# Redesigning a minibinder against the esterase YqiA, swap by swap

The target is YqiA, an esterase from Gammaproteobacteria, and the binder is an 84-residue minibinder. Everything below, structures and outcomes alike, comes from computer prediction; no binding was measured in a lab.

Target sequence: MFVNSPKYLIYLHGFNSSPQSAKALQMNQFINDNCSDITIVTPTLEVTPRIALEQILTIVDDIKRKHANADIGFVGSSMGGFLATLCGEKYGAKAVLINPAVAPHRMIESLVGDYTNPYSGEEFSVTMHDGNELSAMNFTELFAPNNYWLLLQQGDETLDYRDALVVYKRSRITLEPLGDHGFVGFNRYLHAIVEFLFEN

Starting binder sequence: RRLDEDGLDPEYELPADLGNYYVVWDGDEDEDGYLNIYVYVYDPDDDDDDDDYMLTIPYNLKDIPSPDDIDIEEILDFVRAFAR

A model of the two together, with the target as the first chain:
Amino acid sequence: MFVNSPKYLIYLHGFNSSPQSAKALQMNQFINDNCSDITIVTPTLEVTPRIALEQILTIVDDIKRKHANADIGFVGSSMGGFLATLCGEKYGAKAVLINPAVAPHRMIESLVGDYTNPYSGEEFSVTMHDGNELSAMNFTELFAPNNYWLLLQQGDETLDYRDALVVYKRSRITLEPLGDHGFVGFNRYLHAIVEFLFEN
Amino acid sequence: RRLDEDGLDPEYELPADLGNYYVVWDGDEDEDGYLNIYVYVYDPDDDDDDDDYMLTIPYNLKDIPSPDDIDIEEILDFVRAFAR
């Protein structure tokens, strides 16, 4: 009997969001119902992007210690898309990016303030210092653009999809007319996401 | 300008200002009821005619009652944004 490399899908939620978001739940449900050979991991990411990245790196290290040949794919939404790209570049891994944040440090002035997470009730603040950390994490070129598939909606009221078209020009891009930041209709892509991440 | 019955040709050539790109549609909706517009990059040094789509623009036919209702100027704007 032949055993394939263990498959892990790491779902990375966006800013002020949660593993309990609609897309995270839809991805979890699809994997649990249809993909018994895939382990899905949906970490609750810290608000500070540098700490969130450290959480993800720890998860990857733990997976690789258990299974050195593990096949790891990422799905990232908004800020989680920014983080998924950093991981894709670091590990040579595939990622699907849903309305990803591009150069998010440029948005810091509009993001400064106090927040309550609608899923956990956690209160937190964003400051200008967070922008400095994001700037230091930023990328303008991709070494592995063929590893990425972007799902963009033109109607995204939070992010300008055109910024993603510039940075990810050499990646696979699906640009839906209309839609919103939450990516209405995400369910129709679940099967194709798994194919892109794990079927060569 | 818009896609109409003359757009049955699966390939649509872009205006000269976008000369390295061309647009193709399948002439039929996919399994989810979307009409997919595909944008290719023309590479004169590559004889391999593969299906590497750089940009896909799916139109939901529930929102666009007919392929004739697709606004070609909207597609050109997307291609120009992509071409930058």

## The site

The binder faces a patch of YqiA built around an exposed strand, Ile173 to Glu176. On one side lie a helix carrying Tyr161, Arg162, Leu165 and Val166 and a loop with Lys169 and Arg170. Pro177 and Leu178 follow the strand, and Arg188 sits on another helix nearby. The patch is therefore a mix of greasy surface, open strand backbone and several positive charges.

The starting binder meets it with three elements. Its third strand runs along the target strand, with Thr56 and Met54 pairing backbone to backbone. Its helix lays Phe78, Ala81 and Phe82 against the target's helix and loop. Asp30 and Asp32 form salt bridges with Arg188, which Tyr34 also covers.

Each mutant below was made from the template, meaning the best design so far, and compared with it.

## The helix and the two strands

The first mutant carried F78R, on the binder's helix. Introduce this swap and what you get is a large predicted decline in binding. Phe78 had rested on the target's Gln154, Tyr161 and Leu175. Arg78 kept some contact with Leu175 and gained a hydrogen bond to Gln154, but lost Tyr161. A likely reason is that a charged side chain is a poor replacement for an aromatic ring on a largely greasy spot. The template stayed as it was.

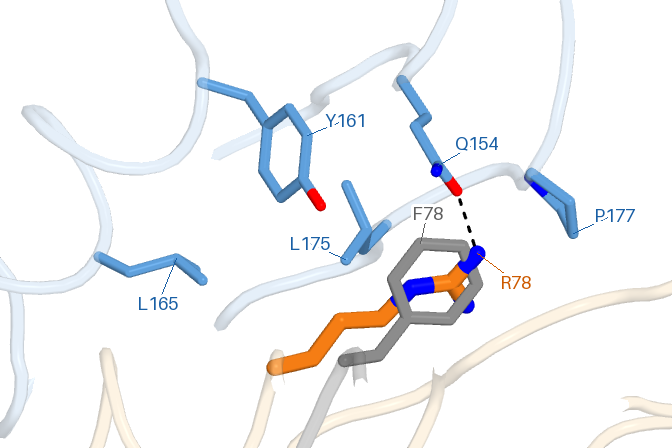
Close-up of F78R, with the old side chain in gray, the new one in orange and target residues Gln154, Tyr161, Leu165, Leu175 and Pro177 in blue. Dashes in these pictures mark polar contacts in a single prediction; the text goes by what most predictions agree on, which may be fewer bonds.

Next came Y34F/F82K, one swap on the second strand and one on the helix. The predicted verdict: a badly impaired binder. In the template, Tyr34 lay against Arg188, while Phe82 touched Leu165, Lys169 and Ile173. The mutant gave no dependable model of the complex, so its new contacts can't be read. Lys82 would bring a positive charge close to the target's Lys169, which may have hurt, but the two swaps were not separated. The template was kept.

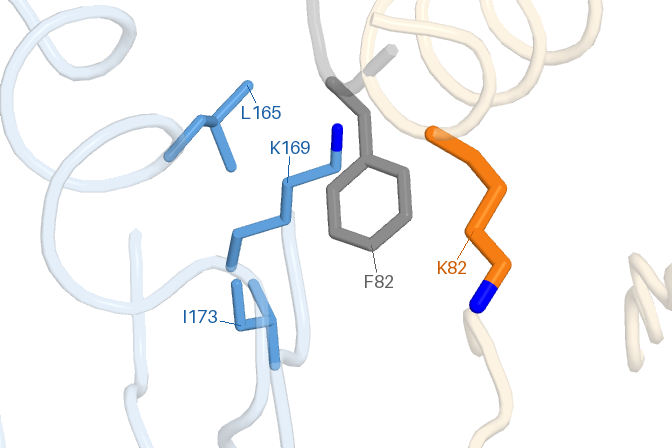
Close-up of F82K, laid onto the earlier design's pose, with target residues Leu165, Lys169 and Ile173.

Y34K/T56D paired the same second-strand position with one on the third strand. Given these swaps, the mutant was expected to fall far short of the template in binding YqiA. Tyr34 had covered Arg188, and Thr56 had paired through its backbone with Ile173 and Leu175. Again no trustworthy arrangement emerged. Lys34 would set positive against positive at Arg188, a plausible part of the problem, though Asp56 may share the blame. Neither swap was carried forward.

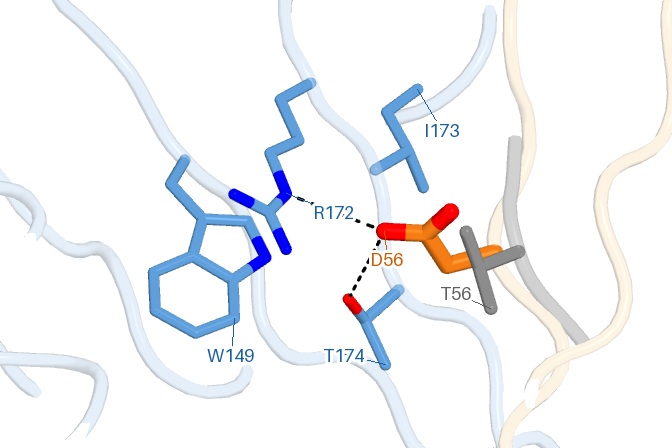
Close-up of T56D, with target residues Trp149, Arg172, Ile173 and Thr174.

L55V/P58V trimmed one third-strand residue and replaced a proline on the same strand. The pair left the binder weaker, by prediction. Val55 still touched Ile173, as Leu55 had. Pro58 had sat against Thr174 and Glu176; Val58 instead paired by backbone with Leu175. Elsewhere, the model lost Asp32's salt bridge with Arg188, Met54's backbone bond with Ile173 and Phe78's contact with Gln154, while Tyr53 moved onto Lys169 and Arg170. Those losses may outweigh the gains, but which swap caused them is unknown. The template held.

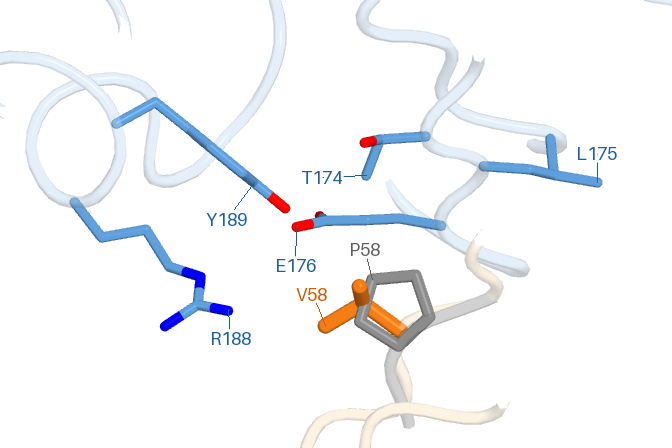
Close-up of P58V, with target residues Thr174, Leu175, Glu176, Arg188 and Tyr189.

## A loop and the end of the chain

D63W changed a loop residue that only grazed the target's Leu178. Introduce it and what you get is a predicted decline in binding. Trp63 found no lasting contact with YqiA, so the large ring added nothing visible at the interface. The contacts don't say why the result was worse rather than neutral. Asp63 stayed.

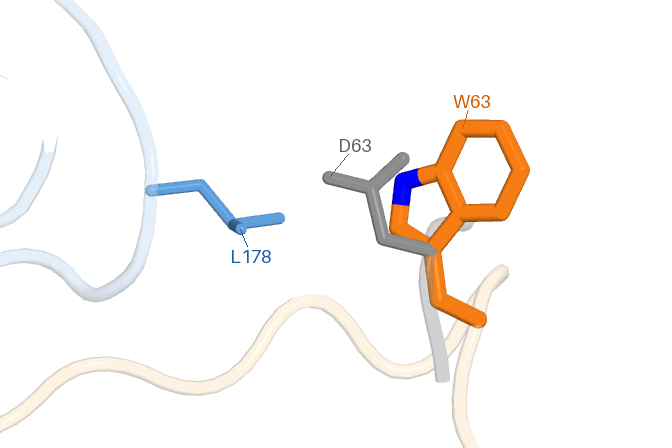
Close-up of D63W, with target residue Leu178.

R84Q altered the residue just past the helix, next to the end of the chain. The predicted verdict was an equivalent binder. Both Arg84 and Gln84 made only slight contact with the target's Lys169. With so little touching there, losing the charge would be expected to matter little. The swap was not adopted.

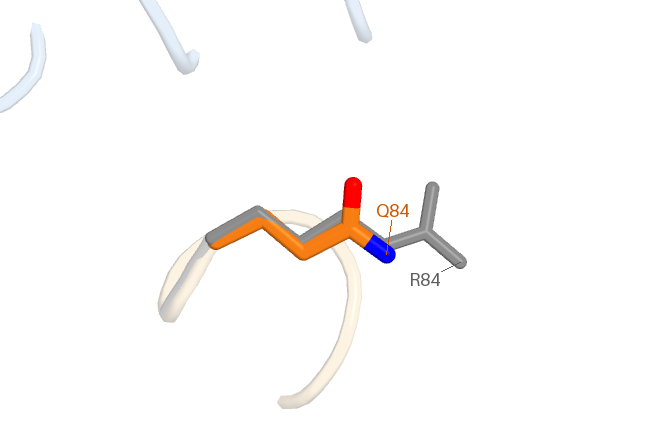
Close-up of R84Q, where no target residue lies close enough to be drawn.

## The strand, the helix end and the Arg188 side

T56V/A83S combined a third-strand swap with one near the end of the helix. Given both, the mutant was expected to fall far short of the template. Val56 kept both backbone bonds, to Ile173 and Leu175. Ala83, however, had made a backbone hydrogen bond to Lys169, and Ser83 had no steady contact; Phe82 also came away from Leu165. The visible losses are at the helix end, but with two swaps made together that is only a hint. The template was unchanged.

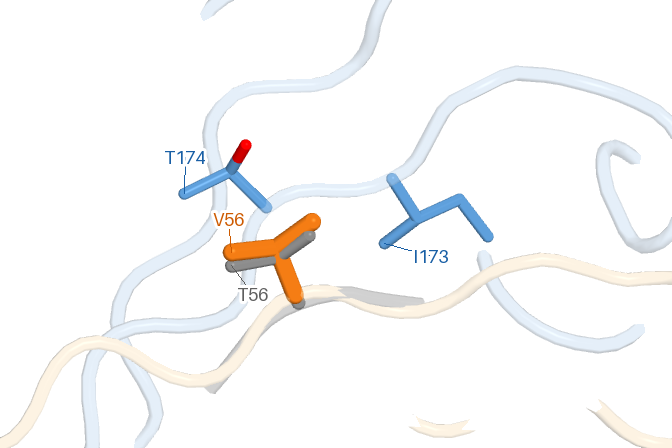
Close-up of T56V, with target residues Ile173 and Thr174.

D32L removed an acidic loop residue that formed a salt bridge with Arg188. It left the binder about equally good, as modelled. Leu32 only skimmed Arg188, and Asp30's salt bridge to the same residue disappeared too, along with Met54's backbone bond to Ile173 and Phe82's contact with Ile173. In exchange, Tyr53 settled on Lys169 and Arg170, and Arg84 on Arg162. The new contacts may have made up for the lost ones. Asp32 remained in the template.

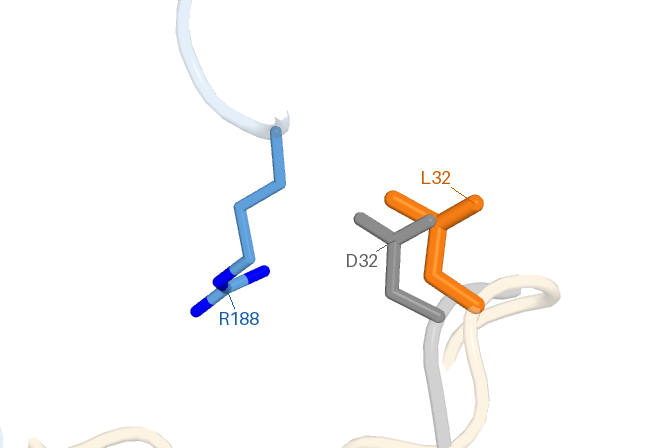
Close-up of D32L, with target residue Arg188.

## The helix beside Lys169

R2F/F82L joined a swap near the start of the chain to one on the helix. Introduce the pair and what you get is a predicted improvement in binding. Residue 2 had no steady contact with YqiA before or after. Leu82 sat on Lys169, where Phe82 had also touched Leu165 and Ile173. Tyr53 now covered Lys169 and Arg170 and hydrogen-bonded to Arg170, while both salt bridges to Arg188 and Met54's backbone bond were lost. The smaller Leu82 may have let the binder resettle toward the Lys169 loop, but the credit can't be divided between the swaps. Both were carried forward, making this the new template.

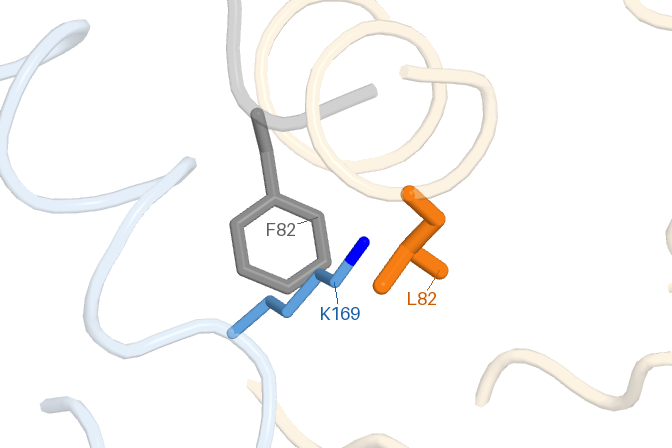
Close-up of F82L, with the old binder laid onto the new pose and target residue Lys169.

Y59E/R84F came next, on the third strand and at the chain's end. The predicted verdict was a badly impaired binder. In the new template, Tyr59 rested on Pro177 and Arg84 on Val166. The mutant yielded no reliable complex, so neither replacement's contacts can be described. Trading an aromatic ring for a negative charge beside a proline is a likely source of trouble, though R84F could have contributed. Both were dropped.

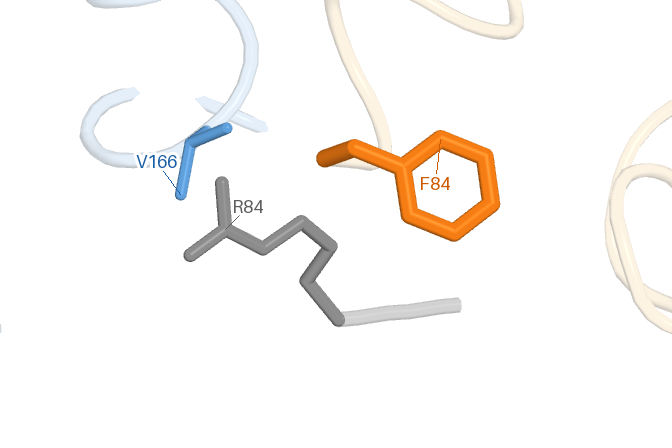
Close-up of R84F, laid onto the earlier design's pose, with target residue Val166.

## The acidic loops

D6S changed a loop residue near the start of the chain. Given this swap, the mutant was expected to fall short of the template. Neither Asp6 nor Ser6 had a steady contact with the target, and no other contact changed notably. The interface offers no explanation, so Asp6 was kept without a clear reason.

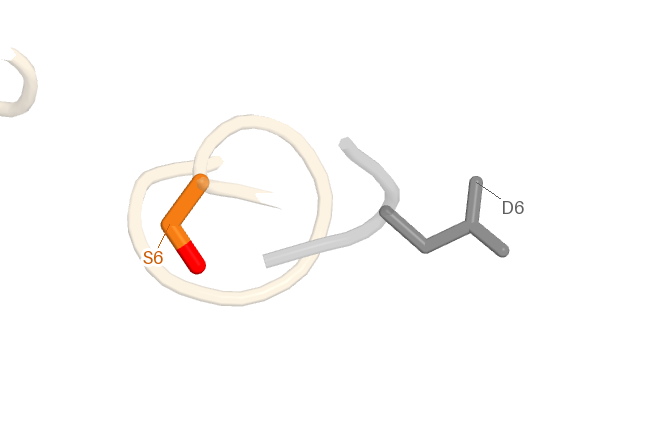
Close-up of D6S, with the old binder laid onto the new pose and no target residue close enough to be drawn.

D51Y replaced an acidic loop residue facing Arg170. It left the binder weaker, according to the prediction. Asp51 had formed a salt bridge with Arg170; Tyr51 had no steady contact at all. Tyr53 also lost its hydrogen bond to Arg170, and Glu74 left Gln154 and Leu175. Losing a negative charge opposite a positive one fits the result. Asp51 stayed in the template.

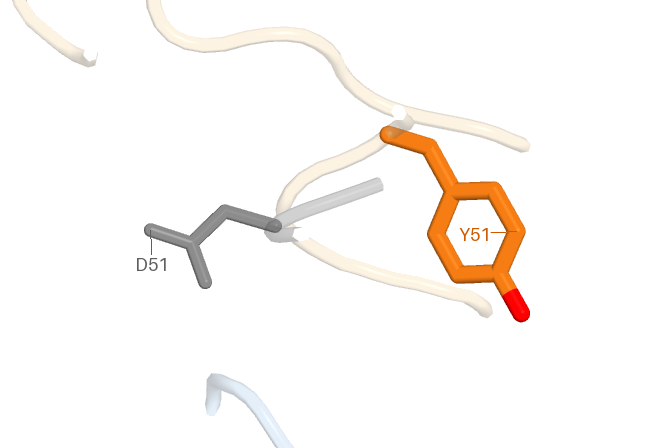
Close-up of D51Y, with the old binder laid onto the new pose and no target residue close enough to be drawn.

## The helix and its neighbouring loops

A83L put a larger greasy residue near the helix end. Introduce it and what you get is a predicted improvement in binding. In this template Ala83 had no steady contact with YqiA, and neither did Leu83. Around it, Asp50 gained a backbone hydrogen bond to Arg170 and Phe78 sat on Gln154 and Tyr161, while Tyr53's hydrogen bond to Arg170 and Glu74's contacts were lost. Any benefit is therefore probably indirect, and the contacts don't settle how it arises. A83L joined the template.

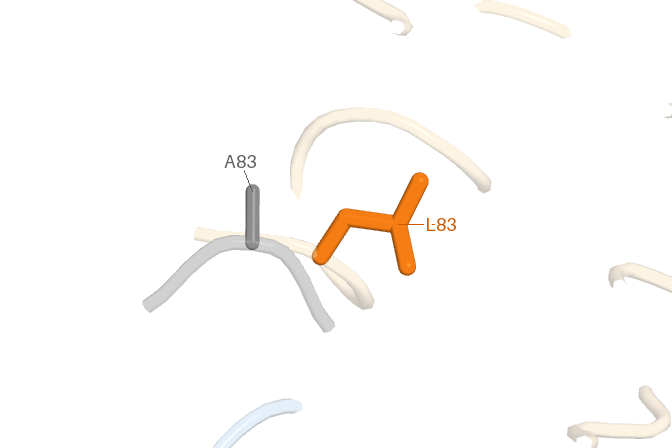
Close-up of A83L, where no target residue lies close enough to be drawn.

D32F/F78Y revisited two positions at once. The predicted verdict was an equivalent binder. Phe32 lay on Arg188, which Asp32 had merely skimmed in this template, and Tyr78 kept Phe78's contacts with Gln154, Tyr161 and Leu175. Asp50's backbone bond to Arg170 was lost. With the aromatic contacts at 78 preserved, little change is unsurprising. The template stayed.

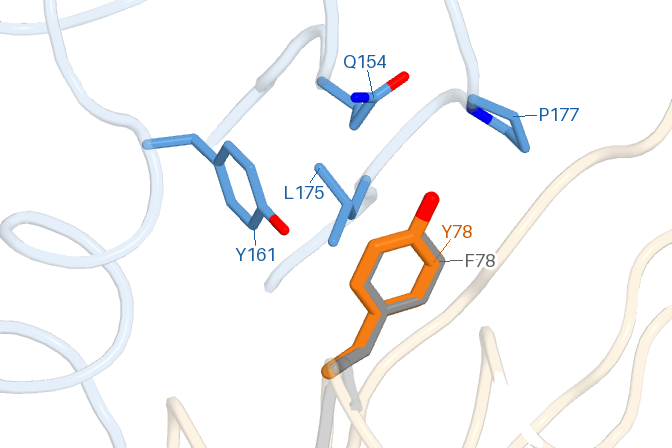
Close-up of F78Y from the D32F/F78Y mutant, with target residues Gln154, Tyr161, Leu175 and Pro177.

F78Y was then tried alone. It was expected to equal the template in binding YqiA. Tyr78 touched the same three target residues as Phe78. The ring seems to be what counts here, with the added hydroxyl making no clear difference. Phe78 was retained.

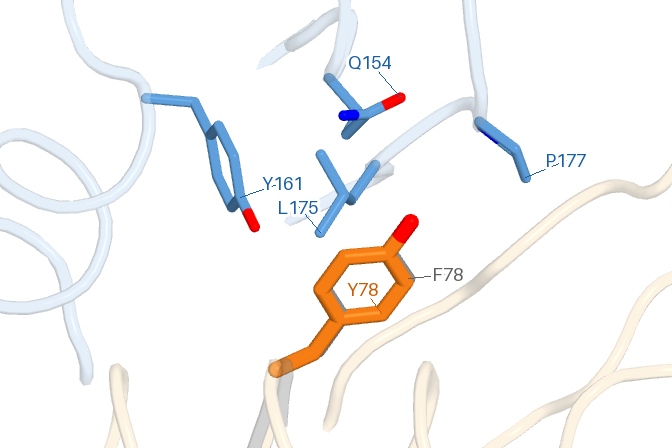
Close-up of F78Y on its own, with target residues Gln154, Tyr161, Leu175 and Pro177.

D49E lengthened an acidic loop residue while keeping its charge. It left an equally good binder, as predicted. Neither version had a steady contact with the target, though neighbouring Asp50 lost its backbone bond to Arg170. That bond may therefore add little. The template did not change.

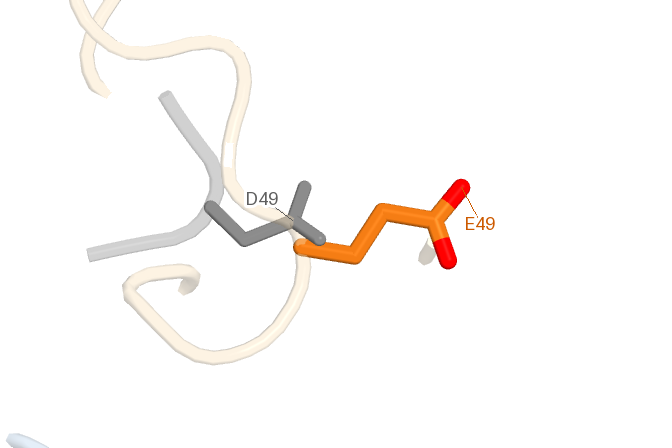
Close-up of D49E, where no target residue lies close enough to be drawn.

E73D/F78Y combined a shortened acidic residue on the helix with the tyrosine already seen. Introduce the two and what you get is no clear predicted shift in binding. Residue 73 had no steady contact in either form, and Tyr78 again matched Phe78's contacts. Both changes preserve the character of the side chain they replace, which fits the outcome. Neither was adopted.

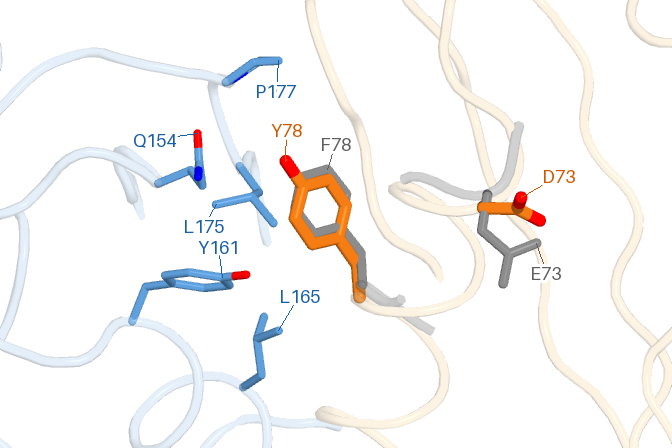
Close-up of F78Y and E73D, with target residues Gln154, Tyr161, Leu165, Leu175 and Pro177.

## What this target wants from a binder

The best design by prediction is the template left standing, which carries R2F, F82L and A83L.

Final binder sequence: RFLDEDGLDPEYELPADLGNYYVVWDGDEDEDGYLNIYVYVYDPDDDDDDDDYMLTIPYNLKDIPSPDDIDIEEILDFVRALLR

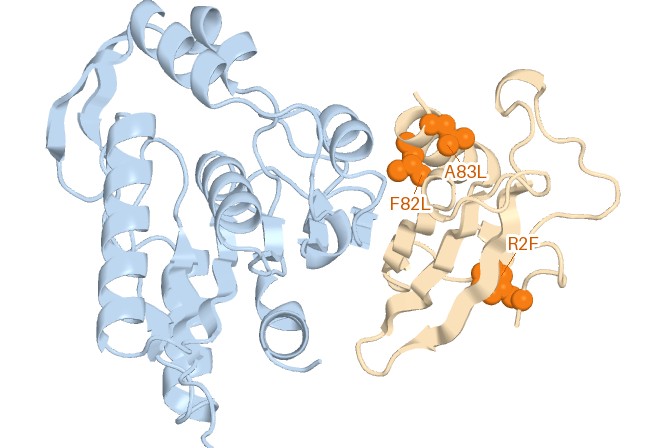
The whole final complex, with the target in pale blue, the binder in pale orange and the side chains that differ from the start as orange spheres.

The predictions favor an aromatic ring at binder position 78, against the target's Gln154, Tyr161 and Leu175. Phenylalanine and tyrosine scored alike there, while arginine was much worse. Position 82 should be greasy: leucine appeared in an improved pair and lysine in a failed one, though neither was tested alone. Leucine at 83 is favored for reasons the contacts don't show.

Along the third strand, the sensible course is to keep Leu55, Thr56, Pro58 and Tyr59, which line up with Ile173 to Pro177. Every mutant that altered them fell short, but always with two swaps together, so no single residue is proven essential. Tyr34, over Arg188, deserves the same caution.

Among the charges, Asp51 is worth keeping opposite Arg170. Asp30 pairs with Arg188 in the final model but was never changed. Asp32 looks replaceable, since leucine alone and phenylalanine alongside F78Y both held level.

What to avoid is a charge in place of a ring on the greasy parts of the patch, and added positive charge near Lys169 or Arg188. Residues far from the interface aren't automatically free to change either: D6S and D63W were both predicted to weaken binding, with no contact to explain it.